Q: The target is the bacterial copper and silver efflux protein CusF: MQFTHTLLKALAIACISAAALAQTALPYTDGEVRKVDLSAQKITLKHGEIKNLEMPPMSMVFQVKNPALLEKIKAGDKVKFTAEQIGSALVVTDIQPAP

The starting minibinder is: NNMSEEEAEEEEEEKEVVELLIKMIEEKKAELKKYLKEKDKAELKKAQKAAGFVLMPARAVLKAAKNPENIRKLRKKMEELKDLINEAAEELIQ

Folding the sequences together gives this model.
């Protein structure tokens, strides 16, 4: 099907662009830090629903590959974070304080 | 209460999937209870992660399920497993 009108072409381009941007971003999840284990590079989070993982609210231990993410994070902090499954591991890919 | 053949097939498939998930949940509950009692933090951490991974497909099925009894049973088992996962988290932070 060919688009014969400028408006229809613009709408199609806009839809493609929005979908491409969504594919590159992980949704943020709200959580509370229960424990930070710097030596093991792990963090225990009481978290809300993690939509990209279909994971319901619960408390779980996550791996953190980049220990710099933990420098300003401590038990009790309210945070927002992204996570993904890499192999058999649950990995926090970004985490920051949530005001 | 007149069901088509397609509806009856879907209901039986839903029941079979829900029963499989409940069995998996019960197995993970048993593992968590064991390692909580033994205070084996290394194994408890592994069991907690495995239990969390079972809840992912279970939640997907719960969202799609239509039979009220299947929904009730699966939701109850999922909550029981979540309670043990949270208990494991408390043990692991000590």
């Amino acid at each position: 099907m060919q688009f014969t009108h400028t408006l229809l072409k613009a709408l199609a381009i806009a839809c493609i662009s929005a979908a491409a941007l969504a594919q590159t971003a992980l949704p943020y999840t709200d959580g509370e830090v229960r424990k930070v284990d710097l030596s093991a590079q792990k963090i225990t989070l009481k978290h809300g629903e993690i939509k990209n993982l279909e994971m319901p609210p619960m408390s779980m231990v996550f791996q953190v590959k980049n220990p710099a993410l933990l420098e300003k994070i401590k038990a009790g902090d309210k945070v927002k974070f992204t996570a993904e499954q890499i192999g058999s591991a649950l990995v926090v890919t970004d985490i920051q304080p949530a005001p | 209460n007149n069901m088509s053949e397609e509806e009856a097939e879907e209901e039986e498939e839903e029941k079979e999937v829900v029963e499989l998930l409940i069995k998996m949940i019960e197995e993970k509950k048993a593992e968590l209870k064991k390692y909580l009692k033994e205070k084996d933090k290394a194994e408890l951490k592994k069991a907690q992660k495995a239990a969390g991974f079972v809840l992912m497909p279970a939640r997907a099925v719960l969202k799609a399920a239509k039979n009220p009894e299947n929904i009730r049973k699966l939701r109850k088992k999922m909550e029981e497993l979540k309670d043990l996962i949270n208990e494991a988290a408390e043990e692991l932070i000590q």

All structures and binding outcomes here are computational predictions, not measurements.

The first round is R59Y, in binder helix 2. Does it bind worse than the start?

A: The start has no reliable pose, so R59's contacts are unknown. No, the variant is predicted to bind far better. Y59 hydrogen-bonds to target E49 and rests against E49, E54, M55 and P56. Its ring probably anchors the helix on this loop. R59Y stays.

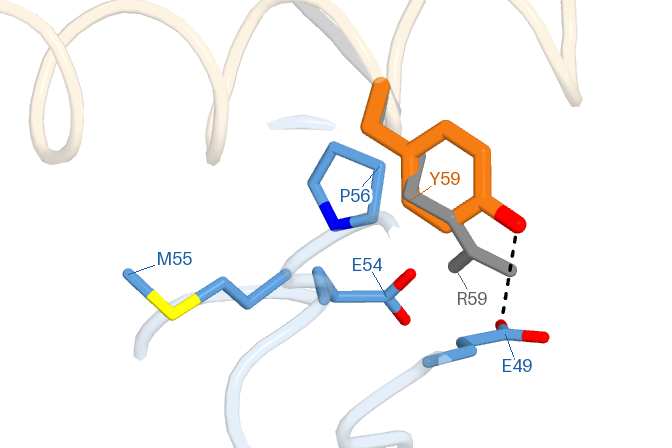
R59Y with target E49, E54, M55 and P56, the old binder overlaid on the new pose (old side chain gray, new orange, target blue). Each close-up shows one of several predicted models, with close polar atoms joined by dashes; the text follows the consensus of the predictions, so the two can differ.

Q: Should I worry about E9F+F53I? Binder E9 has no steady partner, while F53 lies against target Q85, S88 and L90.

A: No, the pair is expected to enhance binding, and both edits carry forward. F9 meets target H5, while I53 only grazes Q85 and S88. Either the added contact or the smaller side chain could be helping.

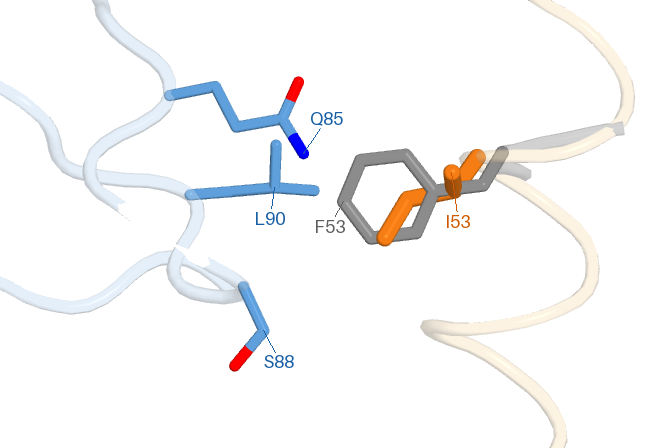
F53I with target Q85, S88 and L90.

Q: Is Q48L+V61M an upgrade? Binder Q48 hydrogen-bonds to target S59's backbone and touches M60; binder V61 has no lasting contact.

A: No, it's a large predicted downgrade, with no dependable pose. Leucine cannot make glutamine's hydrogen bond, a plausible cause, though V61M may contribute.

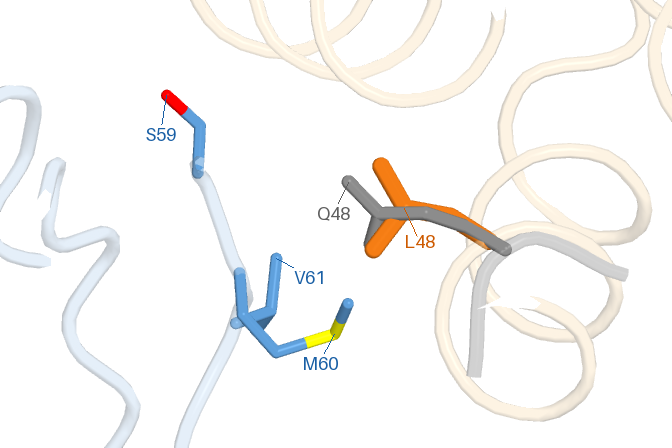
Q48L with target S59, M60 and V61.

Q: E90, in binder helix 3, forms a salt bridge with target R34. Is binding worse after E90L?

A: Yes, it's predicted to be far worse. L90 finds no steady partner, suggesting that the charge pairing matters.

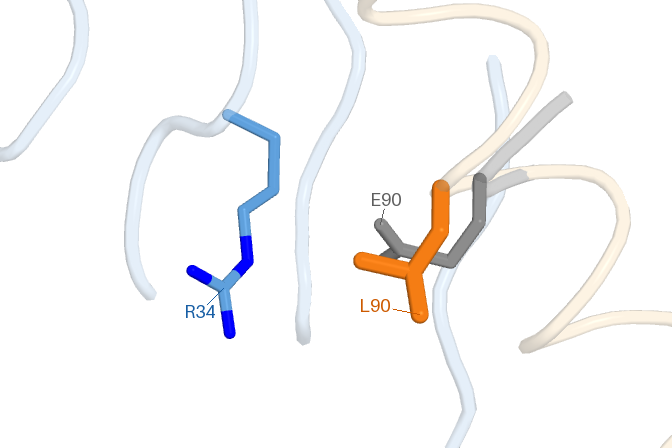
E90L with target R34.

Q: Binder N86 hydrogen-bonds to target S59's backbone. Should N86I worry me?

A: Yes, binding is predicted to worsen sharply, and the pose becomes uncertain. Isoleucine's side chain cannot hydrogen-bond, so the binder probably loses a tie to that strand.

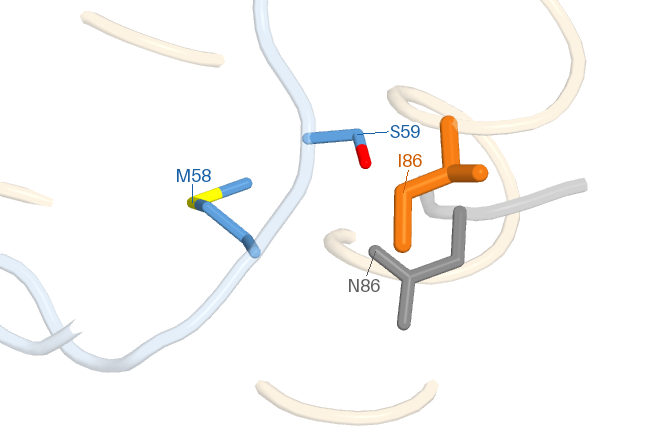
N86I with target M58 and S59.

Q: Is E14V+G52L an upgrade? Binder E14 has no stable contact, and G52 brushes target M55, M58 and M60.

A: No, it's a large computed downgrade, without a reliable pose. Leucine may crowd the methionines where glycine lets helix 2 sit close, but its effect isn't separated from E14V's.

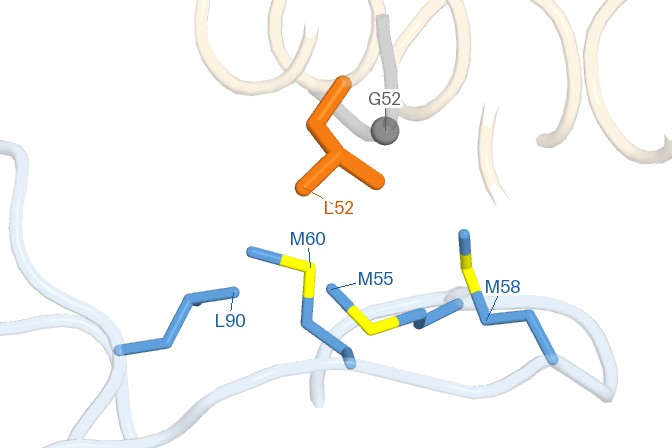
G52L with target M55, M58, M60 and L90.

Q: E14M alone changes that same partnerless glutamate in helix 1. Does it bind worse than the best design so far?

A: Yes, predicted binding is worse. M14 has no steady partner either, so the contacts don't explain it.

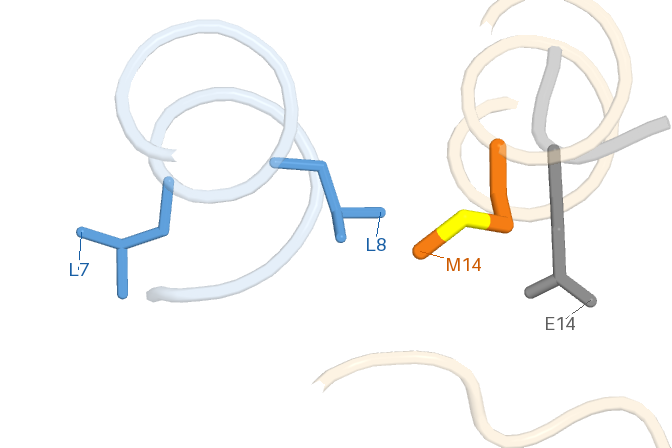
E14M with target L7 and L8.

Q: Binder K49 hydrogen-bonds to target S88's backbone. Is K49N cause for concern?

A: No, it's expected to enhance binding, and it stays. N49 keeps the bond, binder Q48 gains one to target V61's backbone, and binder I53 settles against S88. The shorter side chain may seat helix 2 more snugly.

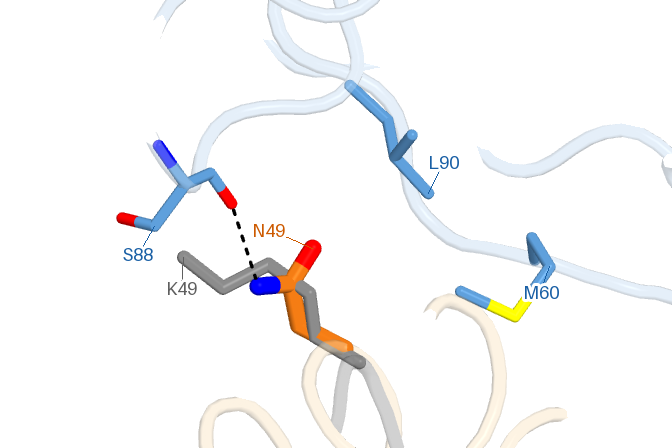
K49N with target M60, S88 and L90.

Q: Is E90Y an upgrade over the glutamate paired with target R34?

A: No, it's a steep predicted downgrade, leaving no trustworthy pose. Tyrosine, like leucine, apparently cannot stand in for the negative charge.

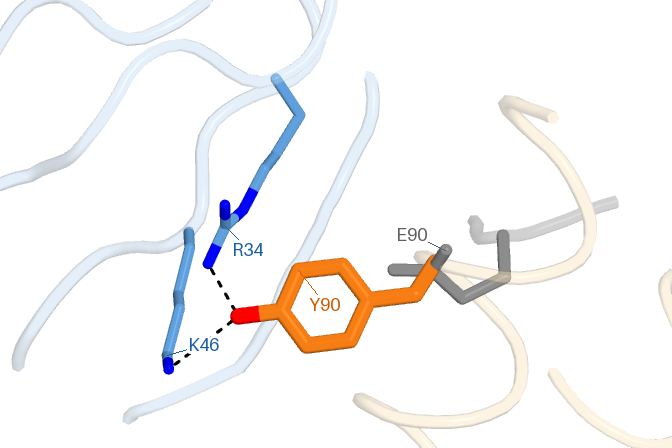
E90Y with target R34 and K46.

Q: Binder F9 now lacks a steady contact, and K82 hydrogen-bonds to target P57's backbone. Is binding worse after F9E+K82L?

A: Yes, modelled binding is far worse, and no clear pose emerges. Losing the lysine's bond is a likely cause, though this round cannot separate the edits.

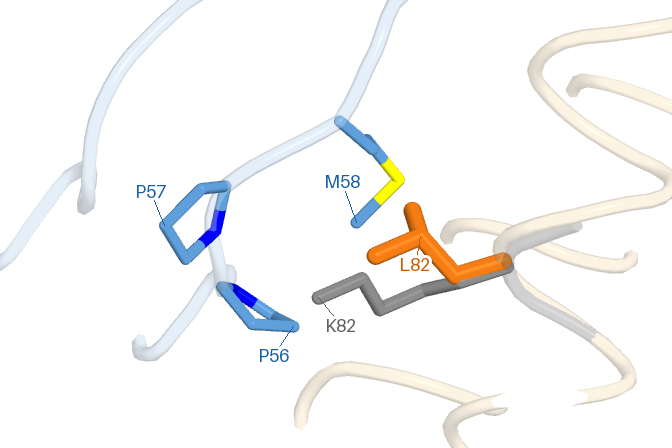
K82L with target P56, P57 and M58, the variant overlaid on the earlier design's pose.

Q: Should I worry about A60L+A89V? Binder A60 grazes target E54, and A89 sits against target S59.

A: Yes, binding is predicted to worsen. L60 presses on E54 and V89 still meets S59. Binder K45 and Q48 gain packing with target V61, and I53 shifts from target S88 to L90, but the hydrogen bonds from Q48 to S59 and N49 to S88 disappear. The added bulk may displace helix 2.

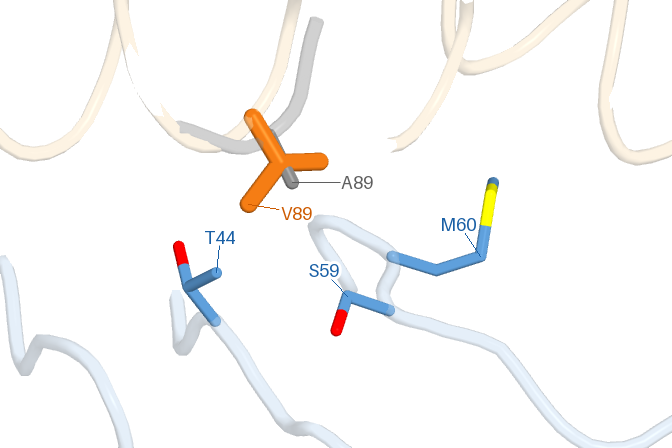
A89V with target T44, S59 and M60.

Q: Is E6L+I93T an upgrade? Binder E6 skims target Q2, while I93 lies against target R34 and T44 and makes a backbone hydrogen bond to K35.

A: No, it's a large predicted downgrade. L6 has no steady partner, and T93 touches only K35. Threonine may be too small and polar here, though E6L could share the blame.

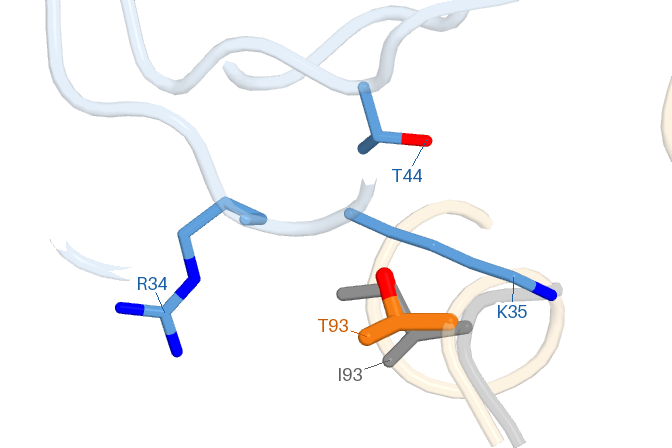
I93T with target R34, K35 and T44.

Q: Binder L55 nestles against target P56 and M58. Is binding worse after L55M?

A: No, it's predicted to be better, so L55M stays. The methionine keeps both contacts, and binder M56 gains one with target E54. A flexible, unbranched chain may fit this surface more closely.

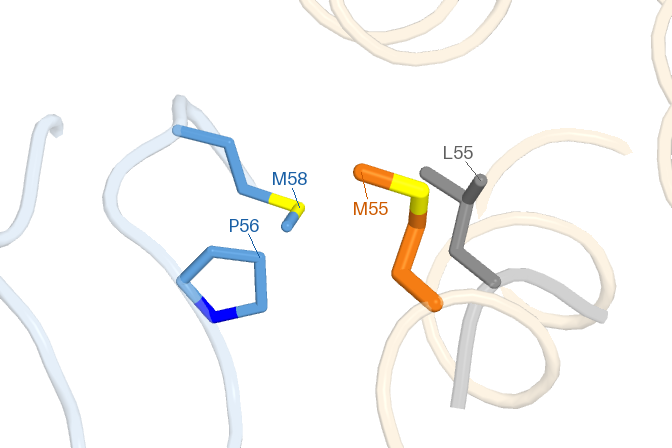
L55M with target P56 and M58.

Q: Should E90K+I93S worry me? Binder E90 still pairs with target R34, and I93 touches R34 and T44.

A: Yes, binding is predicted to worsen. K90 has no steady partner and S93 touches target K35. Binder L92 gains contact with target V61, while M56 loses target E54. Losing both contacts with R34 probably hurts, though the contacts don't explain why the drop is milder than in earlier rounds at these positions.

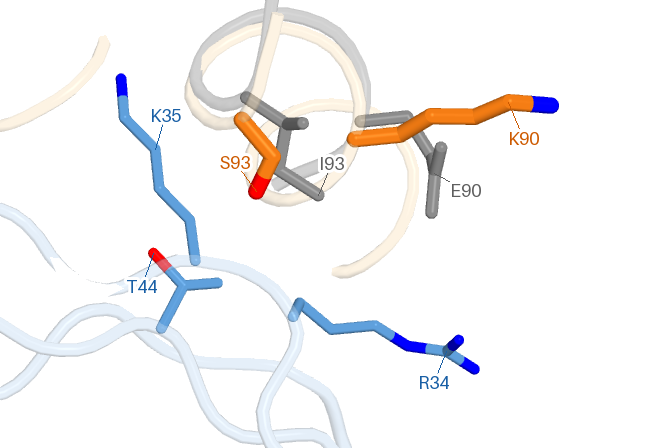
E90K+I93S with target R34, K35 and T44.

Q: Binder F9 now just brushes target T4. Is F9E alone an upgrade?

A: No, it's a sideways move in predicted binding, and the best design so far is unchanged. E9 has no steady contact. The ring seems dispensable, which points toward F53I and K82L as the influential edits in their pairs, although the backgrounds differ.

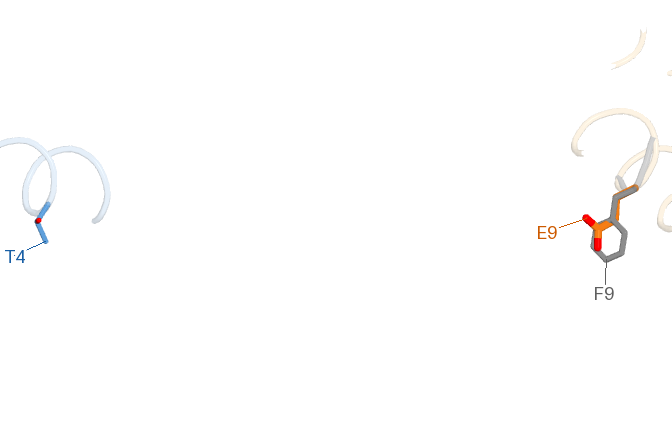
F9E with target T4.

Q: Is binding worse after F9E+K45E? Binder F9 brushes target T4, and K45 lies against target K42, also positively charged.

A: No, it's predicted to be better, and both edits stay. E9 has no steady partner, E45 forms a salt bridge with K42, and binder I93 gains packing with target K35. Since F9E alone changes little, the gain likely comes from turning repulsion into attraction.

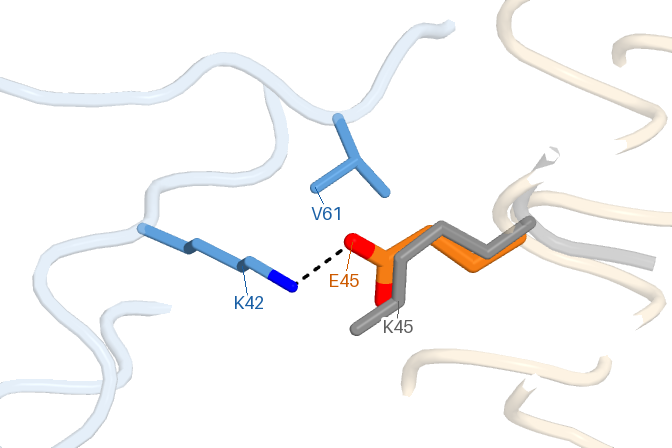
K45E with target K42 and V61.

Q: Which design ranks best overall?

A: The one carrying K45E+K49N+F53I+L55M+R59Y, with a confidently modelled interface and far better predicted binding than the start: NNMSEEEAEEEEEEKEVVELLIKMIEEKKAELKKYLKEKDKAELEKAQNAAGIVMMPAYAVLKAAKNPENIRKLRKKMEELKDLINEAAEELIQ

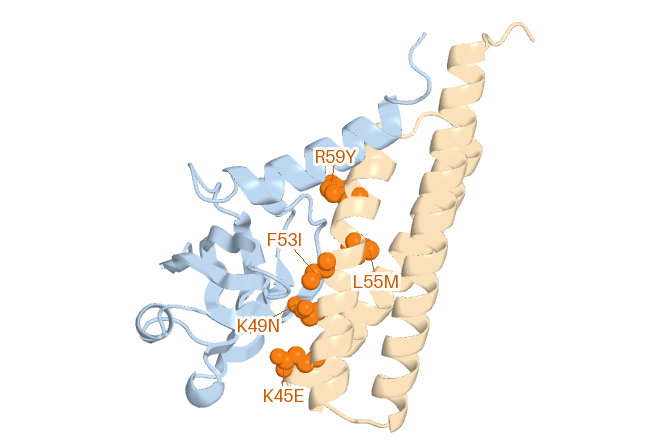
The final complex, target pale blue and binder pale orange, with side chains that differ from the start as orange spheres.

Q: What does CusF want from a binder?

A: The predictions favor two helices that combine close packing with hydrogen bonds to the target's backbone. On binder helix 2, that means tyrosine at 59 against target E49 and E54 to P56, and flexible methionine at 55 against target P56 and M58. Binder Q48, N49, K82 and N86 supply polar groups for the backbone of target P57, S59, V61 and S88. Acidic residues at 45 and 90 complement target K42 and R34, and hydrophobic I93 covers R34, K35 and T44.

The predictions disfavor lysine facing K42, removing the acid at 90, and a hydrophobic replacement at 86. Less certainly, because those edits come in pairs, they argue against leucine at 48 or 82, extra bulk at 52, 60 or 89, and small polar side chains at 93.